The target is a bacterial DUF2442 domain-containing protein: MFYPRIKDVKPLKDYTLIVAFDNGQIKKYDMRPLIAMPPFDILKDPLLFSMARVEAGGYGISWSDELDLSEYELWEHGELIANADAPPEG

The starting binder is a nanobody, numbered sequentially along its chain: DVQLVESGGGLVQPGGSLRLSCAASGRTENIDYMGWFRQAPGKEREFIGAIDWSSGKTYYAVSEKGRFTISRDNSKNTLYLQMNSLRPEDTAVYYCAAIVKNRRGDGYHSDLYWGQGTLVTVSS

Here is the predicted structure of the unmutated complex.
């Protein structure tokens, strides 16, 4: 199966990630369960959480060399909120 | 890929005990952390605790007050949750989770795996 790669990420104050994929879909990913659990618990610091960035090639986002989420995780477990390349489905 | 299967849920009386298991199978060599969550009806999923898979160090939610104990059996790739002094408020679906470093492109990245959950009902 061919997974879309990550184009952009926007961390929000409520520990939500807004993730844009290169197929035009936009998903939200809720970090609140994960920030209670190691190793992600350091991201309770909102400054650190806000530093999320897309890795080269779009295979993941990272906060450090050791702290990241894959494109698979964000795609499979993210919630679709918009599709820029197709009309909304009813 | 890693598959997680919880077991041990069921109906138990208040004050009772129950031991949950979560068996991990598949590519388990790269498990970083495993943990327990629960979700009561109408509530958000709540972290209970986790274990660093290689070291065995345990971590519990700040709200946890010592009725639950997390342990593992590395030889069976199995995570346990021992629940004591159960109360009706502990009624929930209990989920096992694993953080696994899998190869993506030219590097390793974190994937999160969840079991399907096991129901614990505490009722007289």
């Amino acid at each position: 199966m061919f997974y879309p790669r990550i184009k952009d990420v926007k961390p929000l104050k409520d520990y939500t990630l807004i993730v844009a994929f290169d197929n035009g879909q936009i998903k939200k990913y809720d970090m609140r369960p994960l920030i209670a659990m190691p190793p992600f618990d350091i991201l309770k610091d909102p400054l650190l959480f806000s530093m999320a960035r897309v890795e080269a090639g779009g295979y993941g986002i990272s906060w450090s060399d050791e702290l990241d989420l894959s494109e698979y995780e964000l795609w499979e477990h993210g919630e679709l909120i918009a599709n820029a390349d197709a009309p909304p489905e009813g | 890929d890693v598959q997680l299967v919880e077991s041990g849920g069921g109906l138990v009386q208040p004050g009772g005990s129950l031991r949950l298991s979560c068996a991990a199978s598949g590519r388990t060599e790269n498990i970083d952390y495993m943990g327990w969550f629960r979700q009561a009806p109408g509530k958000e999923r709540e972290f209970i605790g986790a274990i660093d898979w290689s070291s065995g160090k345990t971590y519990y939610a700040v709200s946890e007050k010592g009725r639950f104990t997390i342990s593992r059996d590395n030889s069976k790739n199995t995570l346990y949750l021992q629940m004591n002094s159960l109360r009706p408020e502990d009624t929930a679906v209990y989920y096992c989770a694993a953080i696994v470093k899998n190869r993506r492109g030219d590097g390793y990245h974190s994937d999160l795996y969840w079991g399907q959950g096991t129901l614990v009902t505490v009722s007289s």

The target site has a nonpolar stretch, including Leu34, Met37, Pro38, Pro39 and Phe40, and an acidic region around the strand from Asp68 to Ser70, with Tyr59 and Tyr72 nearby. The nanobody meets the nonpolar stretch with its framework and all three CDR loops, and the acidic region with CDR3. All structures and binding outcomes here are computational estimates, and none has been measured. Each trial alters the template, meaning the best design so far.

Trial 1. What does lengthening an acidic CDR3 side chain with D111E do?

Prediction: The swap is expected to enhance affinity, and it enters the template. Asp111 hydrogen-bonds to target Ser70 and rests against Tyr72. Glutamate keeps both contacts and also reaches target Glu73. The extra reach may explain the gain, which comes even though binder Arg104 loses its salt bridge to target Glu71.

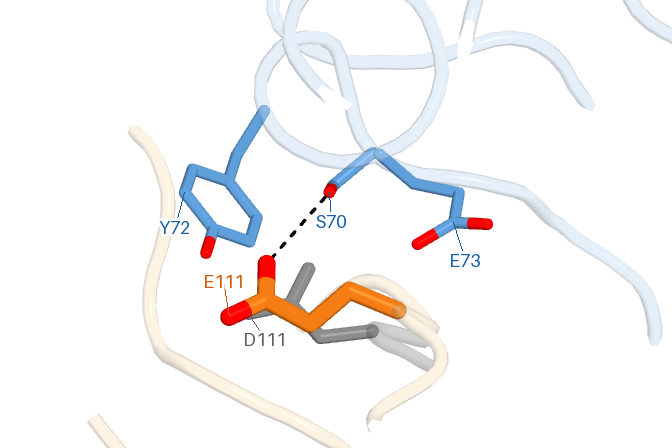
D111E beside target Ser70, Tyr72 and Glu73, with the old side chain gray, the new one orange and target residues blue. Throughout, dashed lines are the polar contacts of just the one model drawn; the text counts only contacts that most of the models share.

Trial 2. How does the template respond to R104L and S110N, both in CDR3?

Prediction: It is predicted to bind far worse. Arg104 lies against target Glu71 and Tyr72, while leucine finds no lasting partner. Asn110 touches target Phe40 but lacks serine's hydrogen bonds to the Asp68 side chain through its own side chain and to Ser70 through its backbone. Either swap could be responsible.

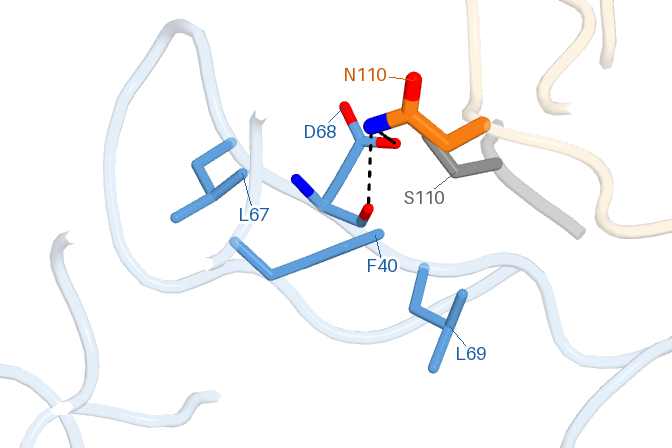
S110N with target Phe40, Leu67, Asp68 and Leu69.

Trial 3. What follows when I99E puts a charge near the start of CDR3?

Prediction: Affinity is expected to fall. Ile99 sits against target Met37 and Phe40, whereas glutamate meets Leu34 and Met37. A carboxylate probably pays a price for shedding water among these nonpolar groups.

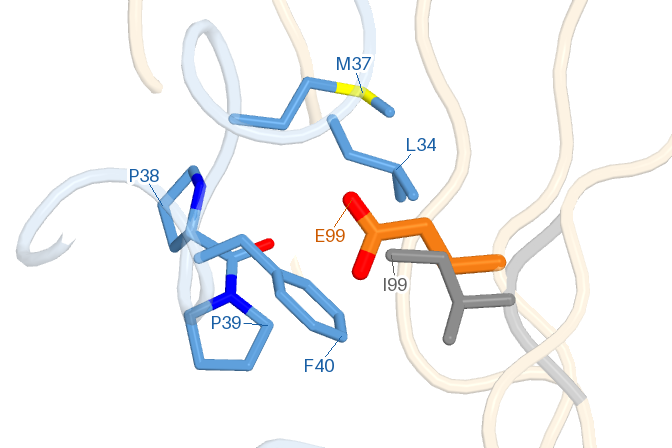
I99E with target Leu34, Met37, Pro38, Pro39 and Phe40.

Trial 4. What comes of adding a side chain in CDR3 with G105T?

Prediction: Predicted affinity is about the same, and the template stays. Gly105 only grazes target Tyr59. Threonine settles against that ring, as does binder Asp106, but binder His109 loses contact with it, so the changes may cancel.

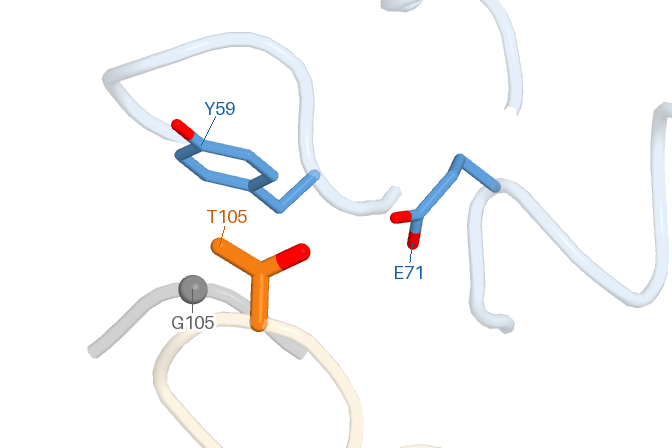
G105T with target Tyr59 and Glu71.

Trial 5. How do A50M in CDR2 and S110K in CDR3 fare together?

Prediction: The pair brings a large predicted loss. Met50 touches target Pro38 just as alanine does. Lys110 keeps the main-chain bonds to the target strand and reaches Phe40 and the Glu66 backbone, but the serine hydroxyl's bonds to Asp68 are gone. That is a plausible cause, though the two swaps are not separated.

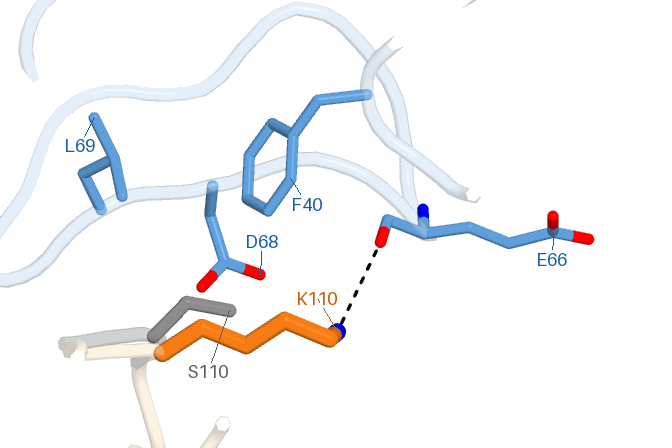
S110K with target Phe40, Glu66, Asp68 and Leu69.

Trial 6. What if R104F places an aromatic ring in CDR3?

Prediction: This variant is predicted to bind worse. Arginine's contacts with target Glu71 and Tyr72 disappear, and phenylalanine forms no stable replacement. A long, positive side chain seems better suited to this acidic surface.

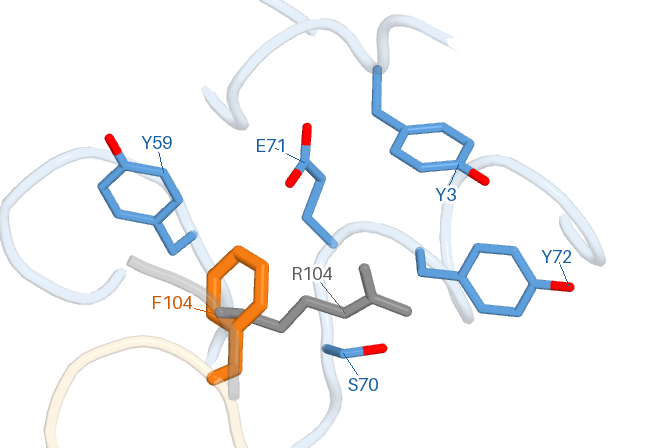
R104F with target Tyr3, Tyr59, Ser70, Glu71 and Tyr72.

Trial 7. What is the effect of pairing S110A with L112R in CDR3?

Prediction: The swaps are expected to reduce affinity sharply. Ala110 retains the main-chain bonds to target Asp68 and Ser70 and touches Phe40, but has no hydroxyl to offer Asp68. Arg112, like leucine, contacts target Leu34 and bonds through its backbone to Glu73. The missing hydroxyl, the charge beside a nonpolar residue, or both may be costly.

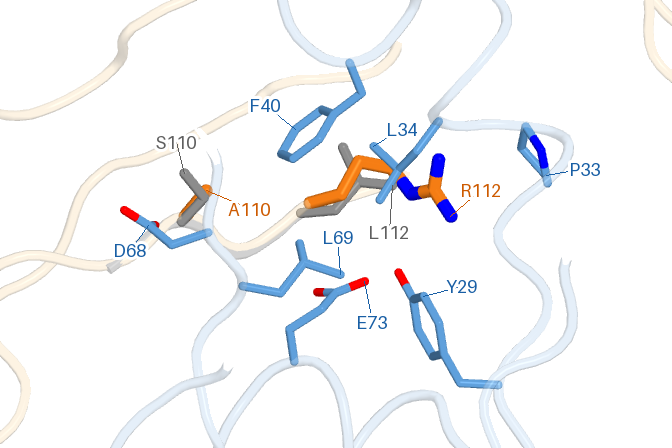
S110A and L112R with target Tyr29, Pro33, Leu34, Phe40, Asp68, Leu69 and Glu73.

Trial 8. Where do Y59G in CDR2 and H109V in CDR3 leave the design?

Prediction: It is predicted to bind much worse. The binder's Tyr59 leans on target Pro38, a contact glycine does not keep. His109 spans target Glu55, Tyr59, Gly60, Asp68 and Ser70, while valine reaches only Asp68 and Ser70. Removing the rings likely thins the packing on both sides of the site, in unknown shares.

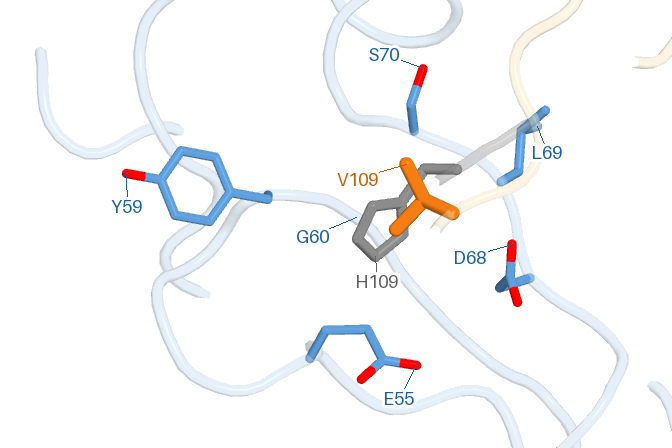
H109V with target Glu55, Tyr59, Gly60, Asp68, Leu69 and Ser70.

Trial 9. What happens when Y33N trades a CDR1 ring for an amide?

Prediction: Little change in affinity is expected, so the template keeps Tyr33. Its packing against target Pro38 and Pro39 gives way in the variant to a hydrogen bond with the Pro38 backbone, perhaps a roughly even exchange.

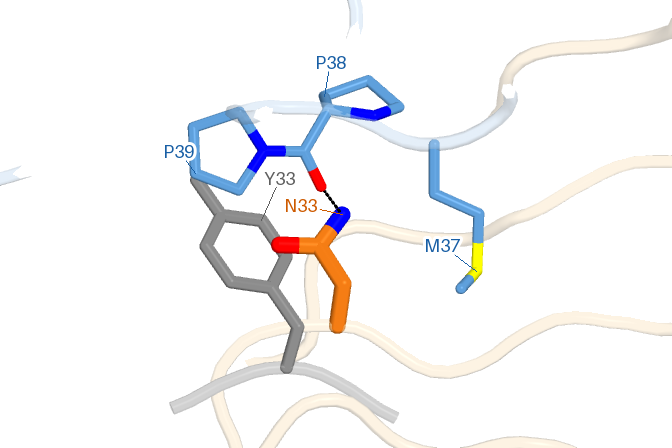
Y33N with target Met37, Pro38 and Pro39.

Trial 10. How does E111L, a nonpolar swap in CDR3, compare with the template?

Prediction: The result is a predicted loss. Leucine lies against target Ser70 and Tyr72 but gives up glutamate's hydrogen bond to Ser70 and its contact with Glu73. Nonpolar packing alone appears insufficient here.

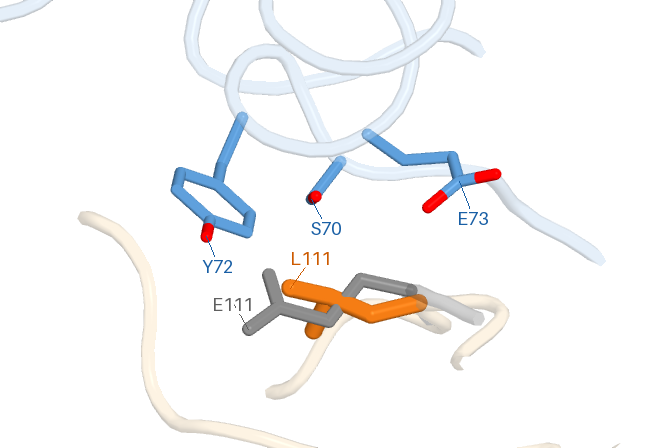
E111L with target Ser70, Tyr72 and Glu73.

Trial 11. What does the short, branched side chain of R104V do in CDR3?

Prediction: It is expected to reduce affinity. Valine finds target Tyr59 but leaves Glu71 and Tyr72. As with phenylalanine, the loss of arginine's reach and charge is a likely reason.

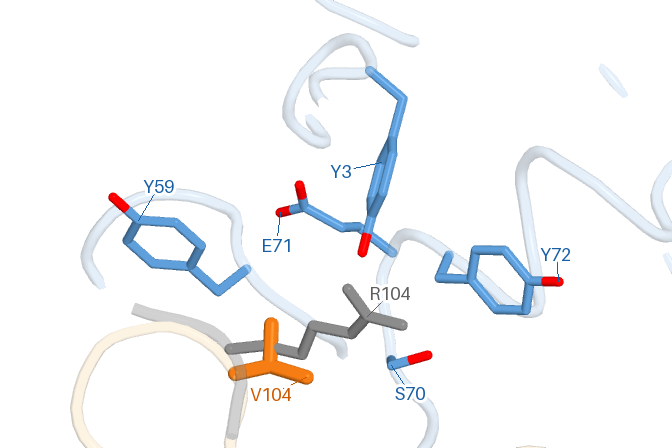
R104V with target Tyr3, Tyr59, Ser70, Glu71 and Tyr72.

Trial 12. K101R and E111D both preserve charge in CDR3, so what is their effect?

Prediction: Together they are predicted to weaken binding. Arg101 keeps lysine's salt bridge to target Asp68 but loses the hydrogen bond to the Glu66 backbone. Asp111 no longer reaches target Glu73. That reverses the first trial and probably contributes, leaving the cost of K101R uncertain.

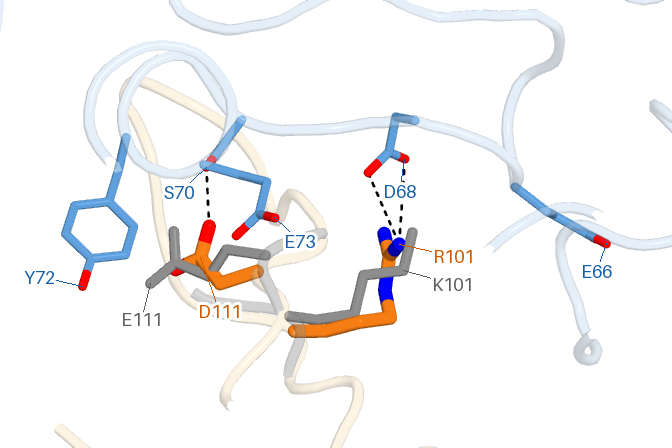
K101R and E111D with target Glu66, Asp68, Ser70, Tyr72 and Glu73.

Trial 13. What results from the smaller, more polar CDR3 residue of I99T?

Prediction: A loss of affinity is predicted. Threonine only brushes target Leu34 and Met37, where isoleucine fits against Met37 and Phe40. It probably leaves this nonpolar patch underfilled.

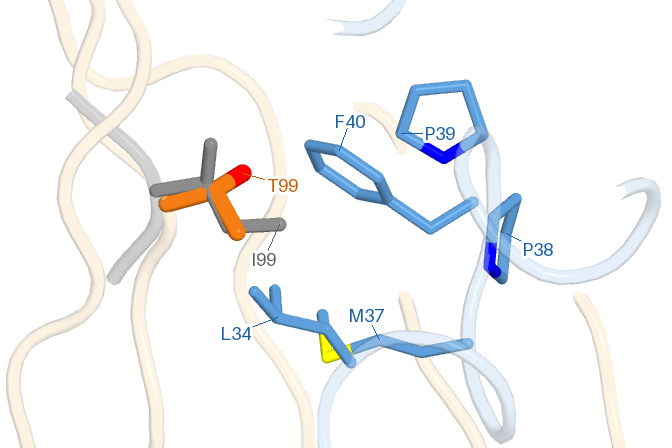
I99T with target Leu34, Met37, Pro38, Pro39 and Phe40.

Trial 14. And what of a larger residue at the same position, with I99F?

Prediction: The design is predicted to bind far worse. Phenylalanine keeps target Met37 and Phe40 and adds Leu34 and Pro39, while binder Ala50 parts from target Pro38. These contacts do not explain so large a loss, though the ring may be too bulky for the space.

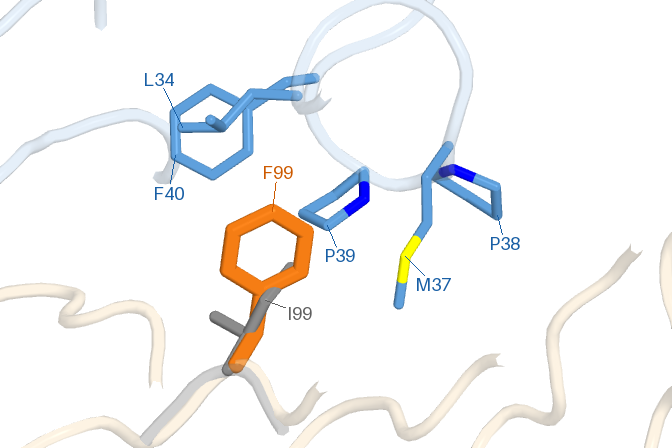
I99F with target Leu34, Met37, Pro38, Pro39 and Phe40.

Trial 15. How does Y108E in CDR3 affect binding?

Prediction: The swap is expected to reduce affinity. Both side chains merely skim target Asp68, so the contacts offer no explanation. Repulsion from the acidic surface is one possibility.

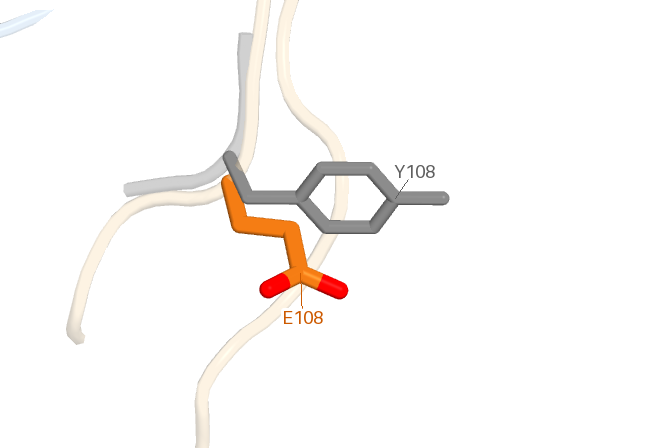
Y108E, with no target residue close enough to be drawn.

Trial 16. What do Y33L in CDR1 and E111N in CDR3 do in combination?

Prediction: They give a predicted loss. Leu33 contacts target Met37 and Pro38 in place of Pro38 and Pro39. Asn111 still hydrogen-bonds to target Ser70 but leaves Tyr72 and Glu73. This fits a need for length at binder position 111, although Y33L may contribute.

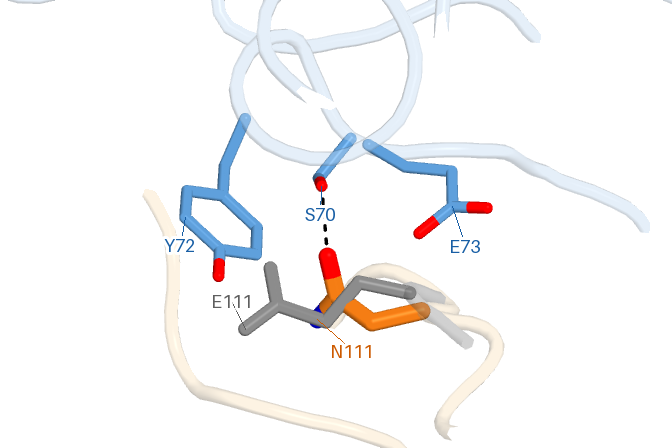
E111N with target Ser70, Tyr72 and Glu73.

Trial 17. How do the neighboring CDR3 swaps Y108L and H109Y fare?

Prediction: The variant is predicted to bind better, and both swaps join the template. Leu108, like the tyrosine it replaces, hardly meets target Asp68. Tyr109 keeps all of histidine's partners and adds target Leu69. Fuller coverage of the strand by the larger ring may help, but neither swap is tested alone.

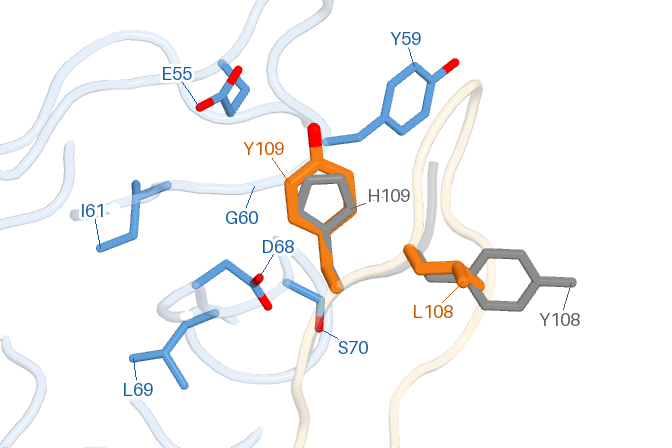
Y108L and H109Y with target Glu55, Tyr59, Gly60, Ile61, Asp68, Leu69 and Ser70.

Trial 18. What happens when D32Y replaces an acid in CDR1 with a ring?

Prediction: There is a predicted gain, and the swap is carried forward. Asp32 has no persistent target contact, whereas tyrosine rests on target Pro39. Binder Ile99, Ser110 and Trp114 also pick up target Leu34, Phe40 and Pro33, respectively. Aromatic rings pack well against proline, and removing a negative charge may also help against an acidic target.

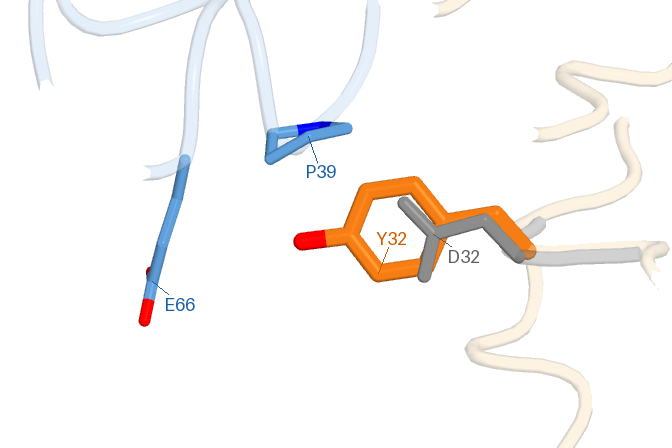
D32Y with target Pro39 and Glu66.

The best design of the series carries D32Y, Y108L, H109Y and D111E. It has a confidently modelled interface and is predicted to bind far better than the start: DVQLVESGGGLVQPGGSLRLSCAASGRTENIYYMGWFRQAPGKEREFIGAIDWSSGKTYYAVSEKGRFTISRDNSKNTLYLQMNSLRPEDTAVYYCAAIVKNRRGDGLYSELYWGQGTLVTVSS

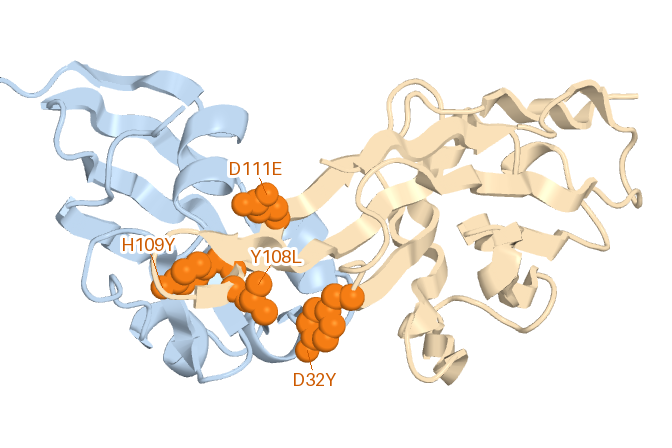
The final complex, with the target pale blue, the binder pale orange and side chains that differ from the start as orange spheres.

Over the target's nonpolar stretch, the predictions favor a close-fitting hydrophobic cover. Binder Tyr32, Tyr33 and Tyr59 lie over target Pro38 and Pro39, though asparagine serves about as well at binder position 33. Binder position 99 does best with the medium-sized, nonpolar isoleucine. Framework Phe37 and Phe47 cover target Ala36 and Met37, and framework Glu44 pairs with target Arg32, but these positions are untested.

Along the acidic region, the predictions favor a CDR3 with a long, positive Arg104, a broad aromatic Tyr109 alongside Leu108, and a Glu111 that can both hydrogen-bond to target Ser70 and reach Tyr72 and Glu73. They also favor keeping binder Lys101 and the small hydroxyl of Ser110 against target Asp68. The evidence for Lys101, Leu108, Tyr109 and Ser110 comes only from paired swaps.

The binder changes to avoid, by these predictions, are a charged, smaller polar or bulky aromatic residue at 99, a nonpolar one at 104, an acid at 108, and a shorter or purely nonpolar one at 111. Added contacts appear to help only when the side chain's size and chemistry suit the surface it meets.